# Tuning a nanobody against a Bdellovibrionales mRNA interferase

The target, an mRNA interferase from Bdellovibrionales: MAAILRGQVYFCDLEPTKGREQAGIRPVLIISQEFYNTPSGTVIAMALTSKEPKVSYPLTHEIKSLKLPKRSWVKISQIRILDSQRLSKCLGQLDVAEVNKIVLGLSKLIT

The starting binder, a 113-residue nanobody: DVQLQASGGGSVQAGGSLRLSCVASQNISDFMIMGWYRQVPGSQRERVALIWGGVTDLAGSVEGRFTISRDNAKNSIYLQMNNLKPEDSAVYYCRASDDGIYWGQGTQVTVSS

The predicted pose of the binder on its target:
């Protein structure tokens, strides 16, 4: 049951953190592939928020292909490498097309 | 600023039940993830249960024995602990998280064999 897949959303404990880093427990979106996740014991992920952001794509993207308890946005700039032990319950998985749009948003921030 | 007060701890015999309550002193945002952690002396706090809206997440060691619930009208969460075991003895802490982190004071649970 250990496979962590691209597009899955998990509860995650982001502590400890420093300064302006996203802190606390919140959902994260997995953007790294299983072939990296499993052997590394880590994931590359983006934090979610259910607080409606004042900024739009490519900084944030409202999740549409997964029903979560609250409206949620991916904070594309809150990308982190995380130890997979930080993850707990899987909340579901986004459609591939939506994940691709989110990753495109990241590309717009860094290229 | 959210202040959390946990209550309901106590001493019980193995197989017994307890119900913990955590009340916020101020309005709790609907988007907060709330839950319970526990700690024995000399160890880090460990996750026991989380709740977010209607979604719950229980640690494997307590699944099937503990239930977490939330009453938004009372700004409260609850941990129902059934079939308690000596290894459940710990200080239990309520936690709430949004952009910040809020901890309650601990409440002691002691389970004797």
């Amino acid at each position: 049951m250990a496979a962590i897949l691209r597009g899955q959303v998990y509860f995650c404990d982001l502590e400890p953190t420093k300064g302006r880093e996203q802190a606390g427990i919140r959902p994260v979106l997995i953007i790294s592939q299983e072939f990296y996740n499993t052997p590394s014991g880590t994931v590359i992920a983006m934090a979610l928020t259910s607080k409606e952001p004042k900024v739009s794509y490519p900084l944030t993207h409202e999740i549409k292909s997964l029903k979560l308890p609250k409206r949620s946005w991916v904070k594309i700039s809150q990308i982190r490498i995380l130890d997979s032990q930080r993850l707990s319950k899987c909340l579901g998985q986004l459609d591939v097309a939506e994940v691709n749009k989110i990753v495109l948003g990241l590309s717009k921030l860094i290229t | 600023d959210v202040q959390l007060q946990a209550s309901g701890g106590g001493s019980v015999q193995a197989g017994g039940s307890l119900r913990l309550s955590c009340v916020a002193s101020q309005n709790i945002s609907d988007f907060m993830i709330m839950g319970w952690y526990r700690q024995v002396p000399g160890s880090q706090r460990e996750r026991v249960a989380l709740i977010w809206g209607g979604v719950t997440d229980l640690a494997g060691s307590v699944e099937g024995r503990f239930t977490i619930s939330r009453d938004n009208a009372k700004n409260s969460i609850y941990l129902q602990m059934n079939n308690l075991k000596p290894e459940d003895s710990a200080v239990y802490y309520c936690r709430a998280s949004d952009d910040g982190i809020y901890w309650g004071q601990g409440t002691q649970v002691t389970v004797s064999s």

Residues are numbered sequentially along each chain, not by an antibody scheme.

The site on the target centers on a hydrophobic patch: Phe11, Ile25, Pro27 and Leu91 on strands, with Leu68 and Pro69 on a loop. Around it lie charged target residues, including Asp13, Glu15, Arg26, Lys51 and Lys89.

Each step changes the best design so far, called the parent. All structures and binding effects here are computed, and would need confirming by experiment.

## Step 1: D57Q and I101Y

With D57Q and I101Y, the binder is predicted to bind far less readily. In the parent, Asp57 in CDR2 hydrogen-bonds to target Ser88 and the Lys89 backbone, while Ile101 in CDR3 rests against target Glu15 and Gly24. The variant cannot be placed reliably, and the effects of the two changes cannot be separated. Both are dropped.

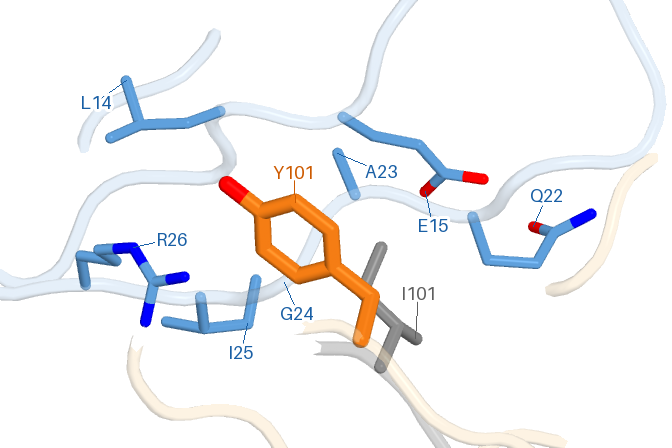
I101Y, with the old side chain in gray, the new one in orange, and target residues including Glu15 and Gly24 in blue. In every panel, a dashed line is a polar contact in that particular model; the text follows the consensus of the predictions, so the two can differ.

## Step 2: G53F

Next is the G53F variant, whose predicted binding is far weaker than the parent's. Gly53 in CDR2 only grazes target Pro69, and phenylalanine yields no dependable complex. The loop may lack room for a ring, or need glycine's backbone freedom. Glycine stays.

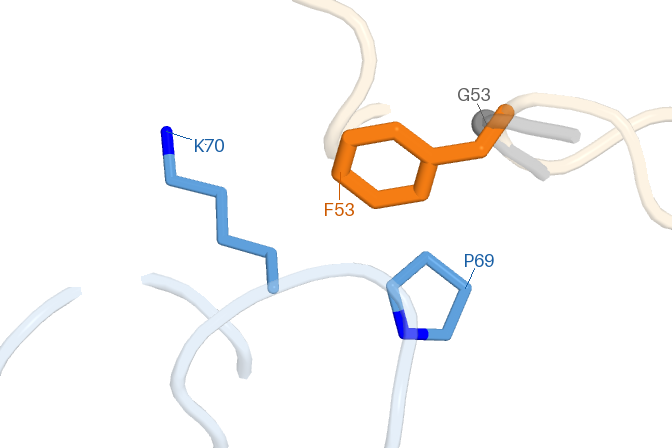
G53F beside target Pro69 and Lys70.

## Step 3: I33F and G54D

Against the target, the I33F and G54D form is predicted to perform far worse than the parent. Ile33 in CDR1 sits against target Phe11, Ile25 and Arg26, whereas Gly54 in CDR2 makes no steady contact. No convincing bound arrangement emerges. Crowding by the new ring is plausible, but either change could be responsible, and neither is kept.

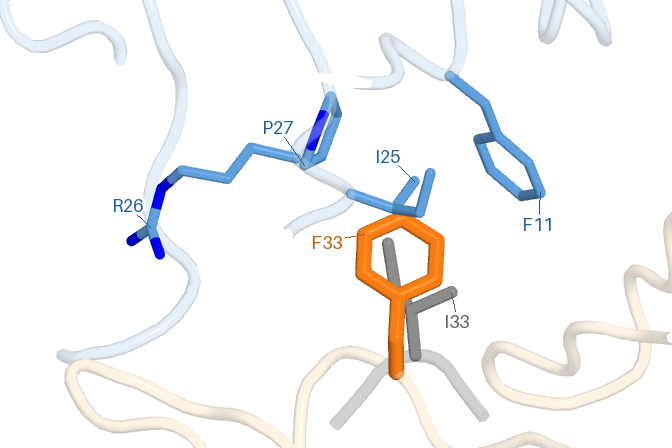
I33F with target Phe11, Ile25, Arg26 and Pro27.

## Step 4: W52F

The binding outlook for W52F is likely positive. Trp52 in CDR2 covers target Phe11, Pro27, Leu68, Pro69 and Leu91. Phenylalanine keeps them all and also reaches target Lys70.

Elsewhere, the binder's Phe31 gains a backbone hydrogen bond to target Lys70, and its Met32 and Val55 meet target Leu48 and Leu91, respectively. Binder Asp99 loses its salt bridge to target Arg26. The smaller ring may let the neighboring loops settle closer. This becomes the parent.

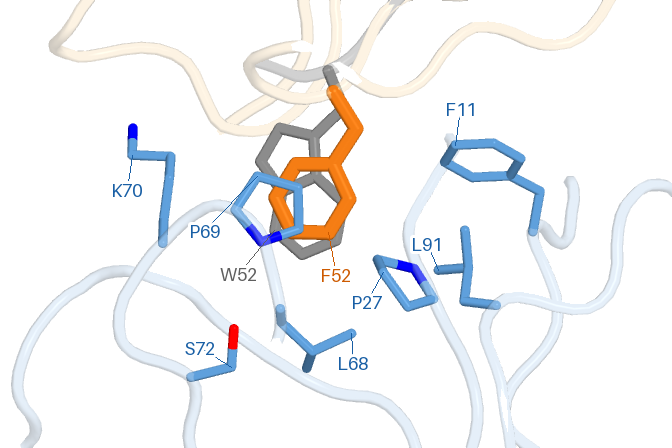
W52F among target Phe11, Pro27, Leu68, Pro69, Lys70 and Leu91.

## Step 5: D98R

Carrying D98R, the binder forms a far weaker modelled interaction than the parent. Asp98 in CDR3 makes a backbone hydrogen bond to target Arg26, and the arginine variant has no reliable placement. A positive charge near target Arg26 and Lys51 may be repelled. Aspartate stays.

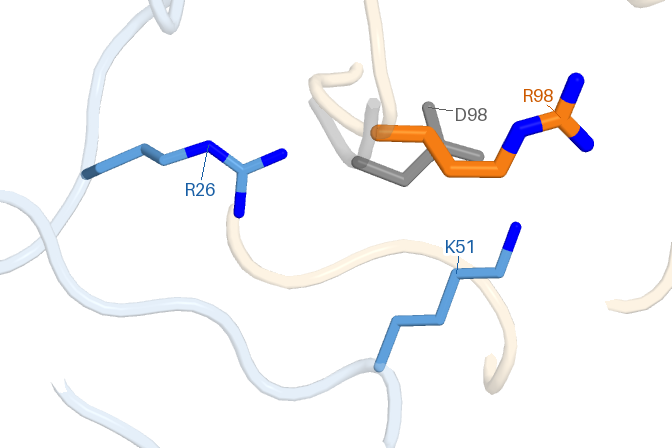
D98R near target Arg26 and Lys51.

## Step 6: I33V and V55I

With I33V and V55I, the binder is expected to bind more readily. Binder position 33 shrinks, keeping target Phe11 and Ile25 but giving up Arg26 and Pro27. Position 55 in CDR2 grows against the same target partners as before: Phe11, Pro69, Lys89 and Leu91. The pair may fit the hydrophobic patch more snugly, though neither can be credited alone. Both carry forward.

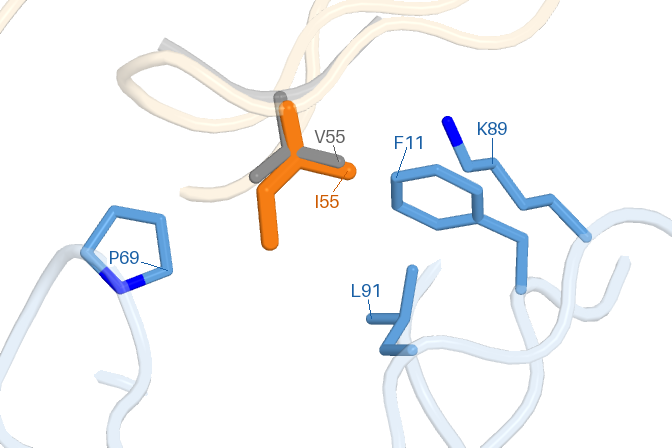
V55I with target Phe11, Pro69, Lys89 and Leu91.

## Step 7: S29G and F52R

Here the variant is S29G with F52R, and its computed binding is far weaker than the parent's. Ser29 in CDR1 makes a backbone hydrogen bond to target Lys70, and binder Phe52 occupies the hydrophobic patch. The variant gives no trustworthy complex. Burying arginine is probably costly, although glycine could also loosen CDR1. Both changes are discarded.

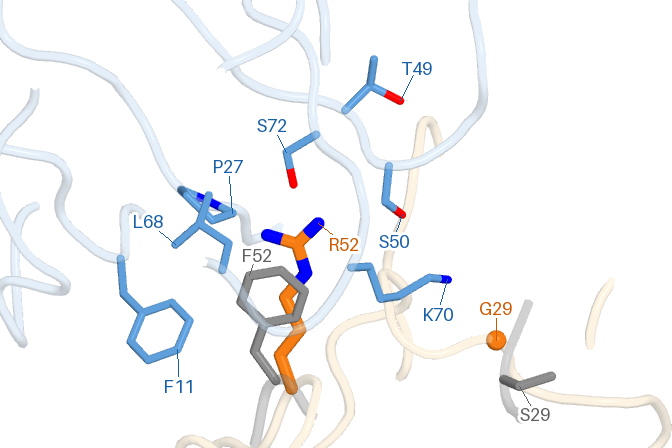
F52R and S29G, laid onto the parent's pose, with target residues including Phe11, Pro27 and Lys70.

## Step 8: D99Q

The D99Q form is predicted to perform worse than the parent. Asp99 in CDR3 lightly brushes target Gln22, Arg26, Thr49 and Lys51, while glutamine lies against that lysine. Losing a negative charge beside basic residues may cost more than the closer contact returns. The parent stands.

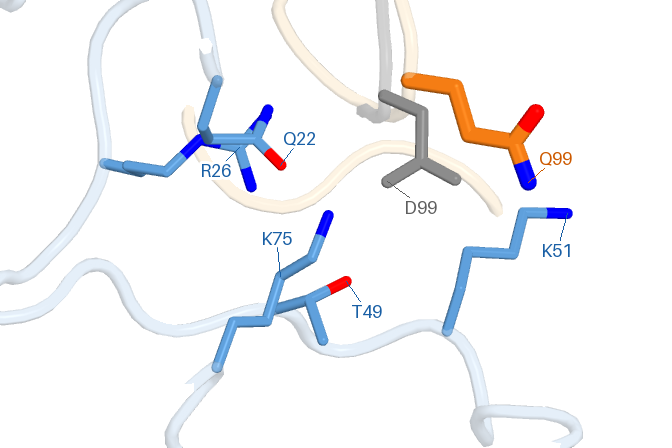
D99Q near target Gln22, Arg26, Thr49, Lys51 and Lys75.

## Step 9: F52E

For F52E, the predicted binding outlook is strongly negative. Binder Phe52 lies among target Phe11, Pro27, Leu68 and Leu91, and with glutamate no credible placement remains. This lone change suggests that the patch needs a nonpolar partner and accepts charge poorly. Phenylalanine stays.

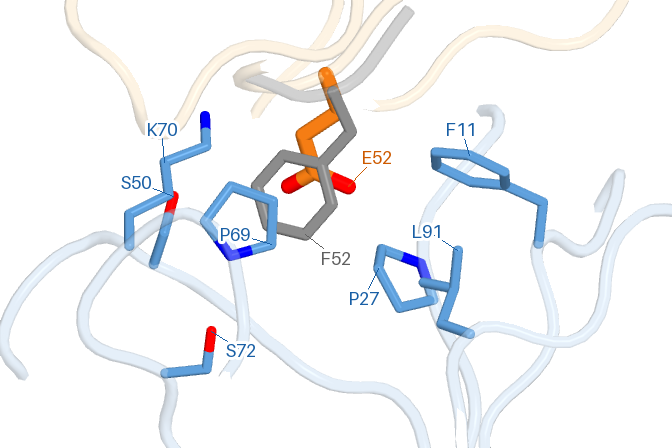
F52E with target residues including Phe11, Pro27, Pro69 and Leu91.

## Step 10: I101D

Carrying I101D, the binder forms a far stronger predicted interaction than the parent. Binder Ile101 contacts target Glu15, Ala23 and Gly24. Aspartate keeps the latter two, and binder Asp99 gains a backbone hydrogen bond to target Gln22.

Yet the new negative charge sits close to target Glu15, which should be unfavorable. CDR3 may settle differently, but the contacts do not explain so large a gain. This becomes the parent.

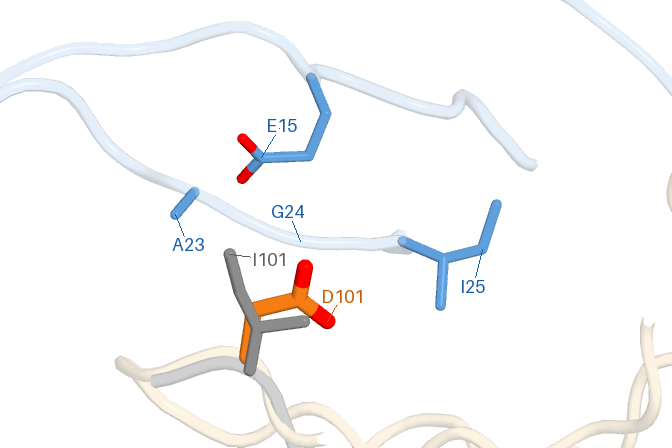
I101D beside target Glu15, Ala23, Gly24 and Ile25.

## Step 11: S97T and D101T

With S97T and D101T, the binder is expected to bind less readily. At position 97 in CDR3, threonine keeps serine's hydrogen bond to the target's Ile25 backbone and adds contact with target Gly24. Binder Thr101 removes the like-charge pairing with target Glu15 but loses target Ala23. The contacts offer no clear explanation, and both changes are dropped.

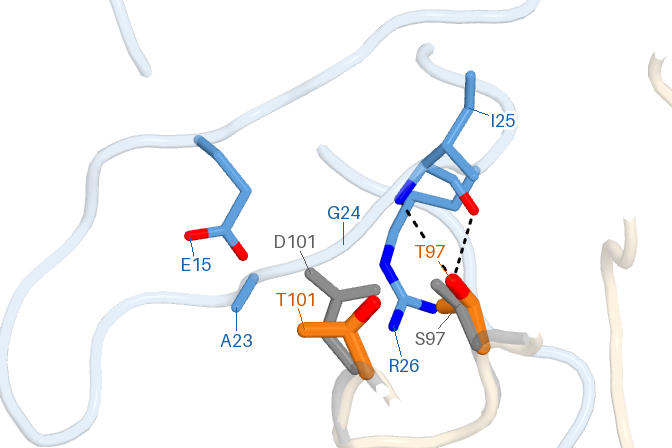
S97T and D101T with target residues including Glu15, Ala23, Gly24 and Ile25.

## Step 12: D98Q

This time the variant is D98Q, and its predicted binding is on par with the parent's. Glutamine keeps the backbone hydrogen bond to target Arg26 and adds hydrogen bonds to target Gln22, Thr49 and Ser50. Binder Asp99 trades its bond to target Thr49 for a salt bridge with target Lys51. The new polar contacts may merely repay the cost of displacing water. The parent is retained.

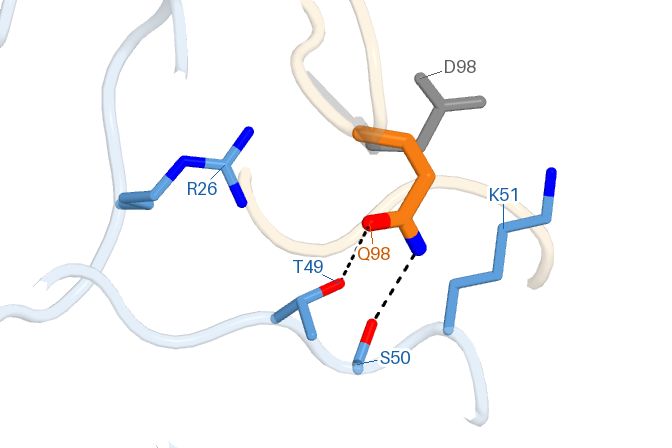
D98Q near target Arg26, Thr49, Ser50 and Lys51.

## Step 13: D57E and D99E

Against the target, the D57E and D99E form is computed to perform about as well as the parent. Binder Glu57 preserves the hydrogen bonds to target Ser88 and Lys89. Binder Glu99 keeps aspartate's partners and adds a salt bridge to target Lys75, while binder Asp101 loses touch with target Ala23. The longer acids seem tolerated together, but are not adopted.

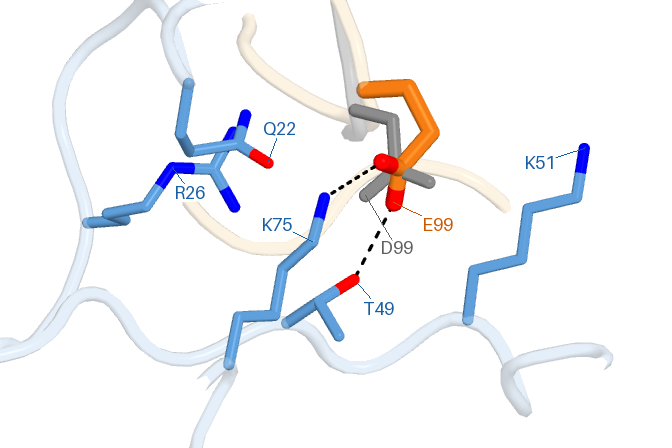
D99E with target Gln22, Arg26, Thr49, Lys51 and Lys75.

## Step 14: G54D and D57E

The binding outlook for G54D with D57E is likely neutral. Binder Asp54, like glycine, only skims target Pro69. Binder Glu57 again keeps its hydrogen bonds, though neighboring Thr56 loses a backbone bond to target Lys89. Tolerance of G54D here hints that I33F was the trouble in step 3, albeit in a different parent. Neither change is kept.

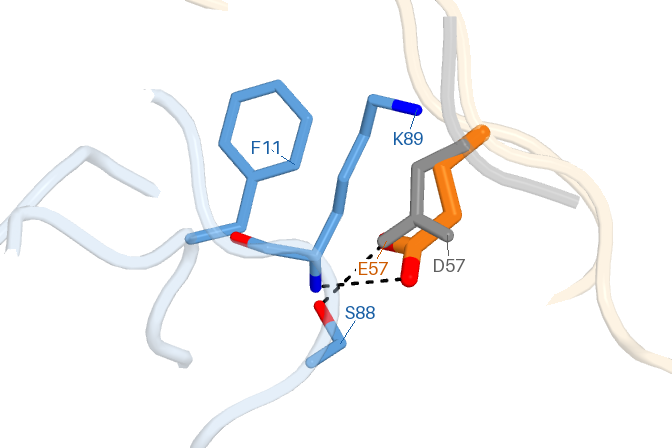
D57E beside target Phe11, Ser88 and Lys89.

## Step 15: L50K and D98W

Carrying L50K and D98W, the binder forms a far weaker modelled interaction than the parent. Leu50 in CDR2 rests on target Phe11 and Ile25, while binder Asp98 has its backbone bond to target Arg26. The variant finds no dependable fit. Charge on the hydrophobic patch, bulk at the polar rim, or both could be responsible. The parent stands.

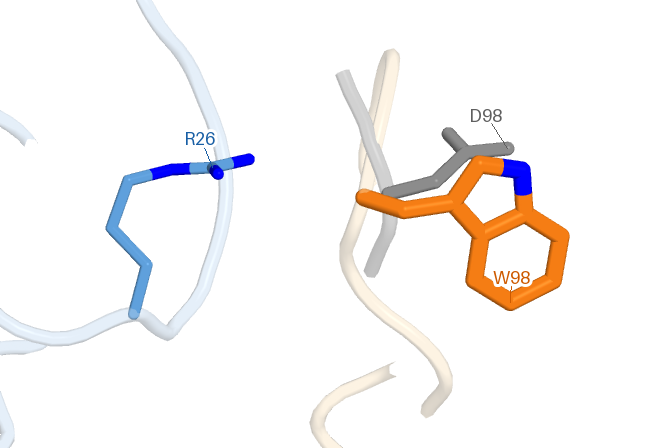
D98W, laid onto the parent's pose, beside target Arg26.

## Step 16: D57Y

With D57Y, the binder is predicted to bind less readily. Tyrosine lies against target Phe11, Ser88 and Lys89, but lacks aspartate's hydrogen bonds to that serine and the lysine's backbone. Ring contact apparently cannot replace them, so aspartate stays.

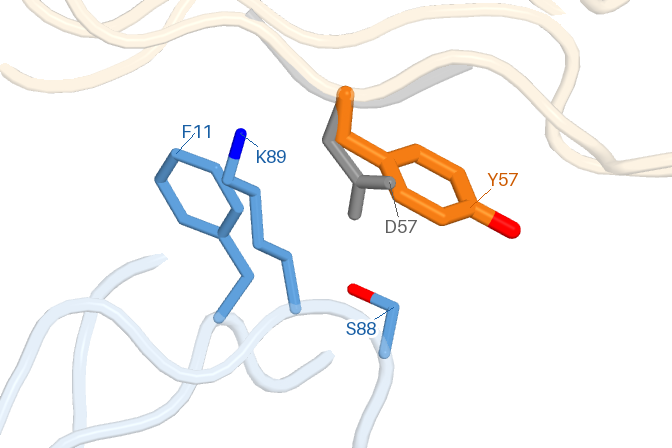
D57Y with target Phe11, Ser88 and Lys89.

## What this target wants

The best design comes from step 10 and carries I33V, W52F, V55I and I101D. Its interface is confidently modelled, and its predicted binding is far better than the starting binder's.

Its sequence: DVQLQASGGGSVQAGGSLRLSCVASQNISDFMVMGWYRQVPGSQRERVALIFGGITDLAGSVEGRFTISRDNAKNSIYLQMNNLKPEDSAVYYCRASDDGDYWGQGTQVTVSS

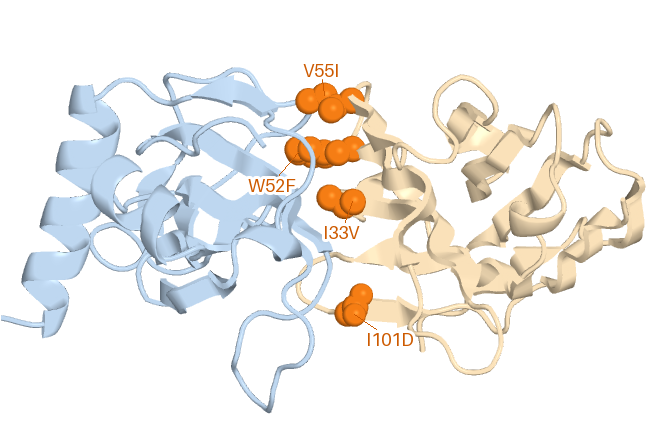
The final complex, with the target in pale blue, the binder in pale orange, and the changed side chains as orange spheres.

The predictions favor a closely fitted nonpolar center, with binder Val33, Leu50, Phe52 and Ile55 gathered around target Phe11. At binder position 52, phenylalanine is preferred to tryptophan, and at 53, glycine is preferred to a ring.

Around that center, they favor polar side chains. Binder position 57 suits an acid that hydrogen-bonds to target Ser88 and the Lys89 backbone, and position 99 suits an acid near target Lys51. Binder position 98 accepts aspartate or glutamine, and 101 favors aspartate despite nearby target Glu15. The binder's Arg95 retains a salt bridge to target Asp13, and its Ser97 a hydrogen bond to the target's Ile25 backbone, though neither is tested alone.

The predictions argue against charge on the hydrophobic patch, arginine at binder position 98, and trading the hydrogen bonds at 57 for bulk. Extra polar contacts at the rim do not by themselves promise stronger predicted binding.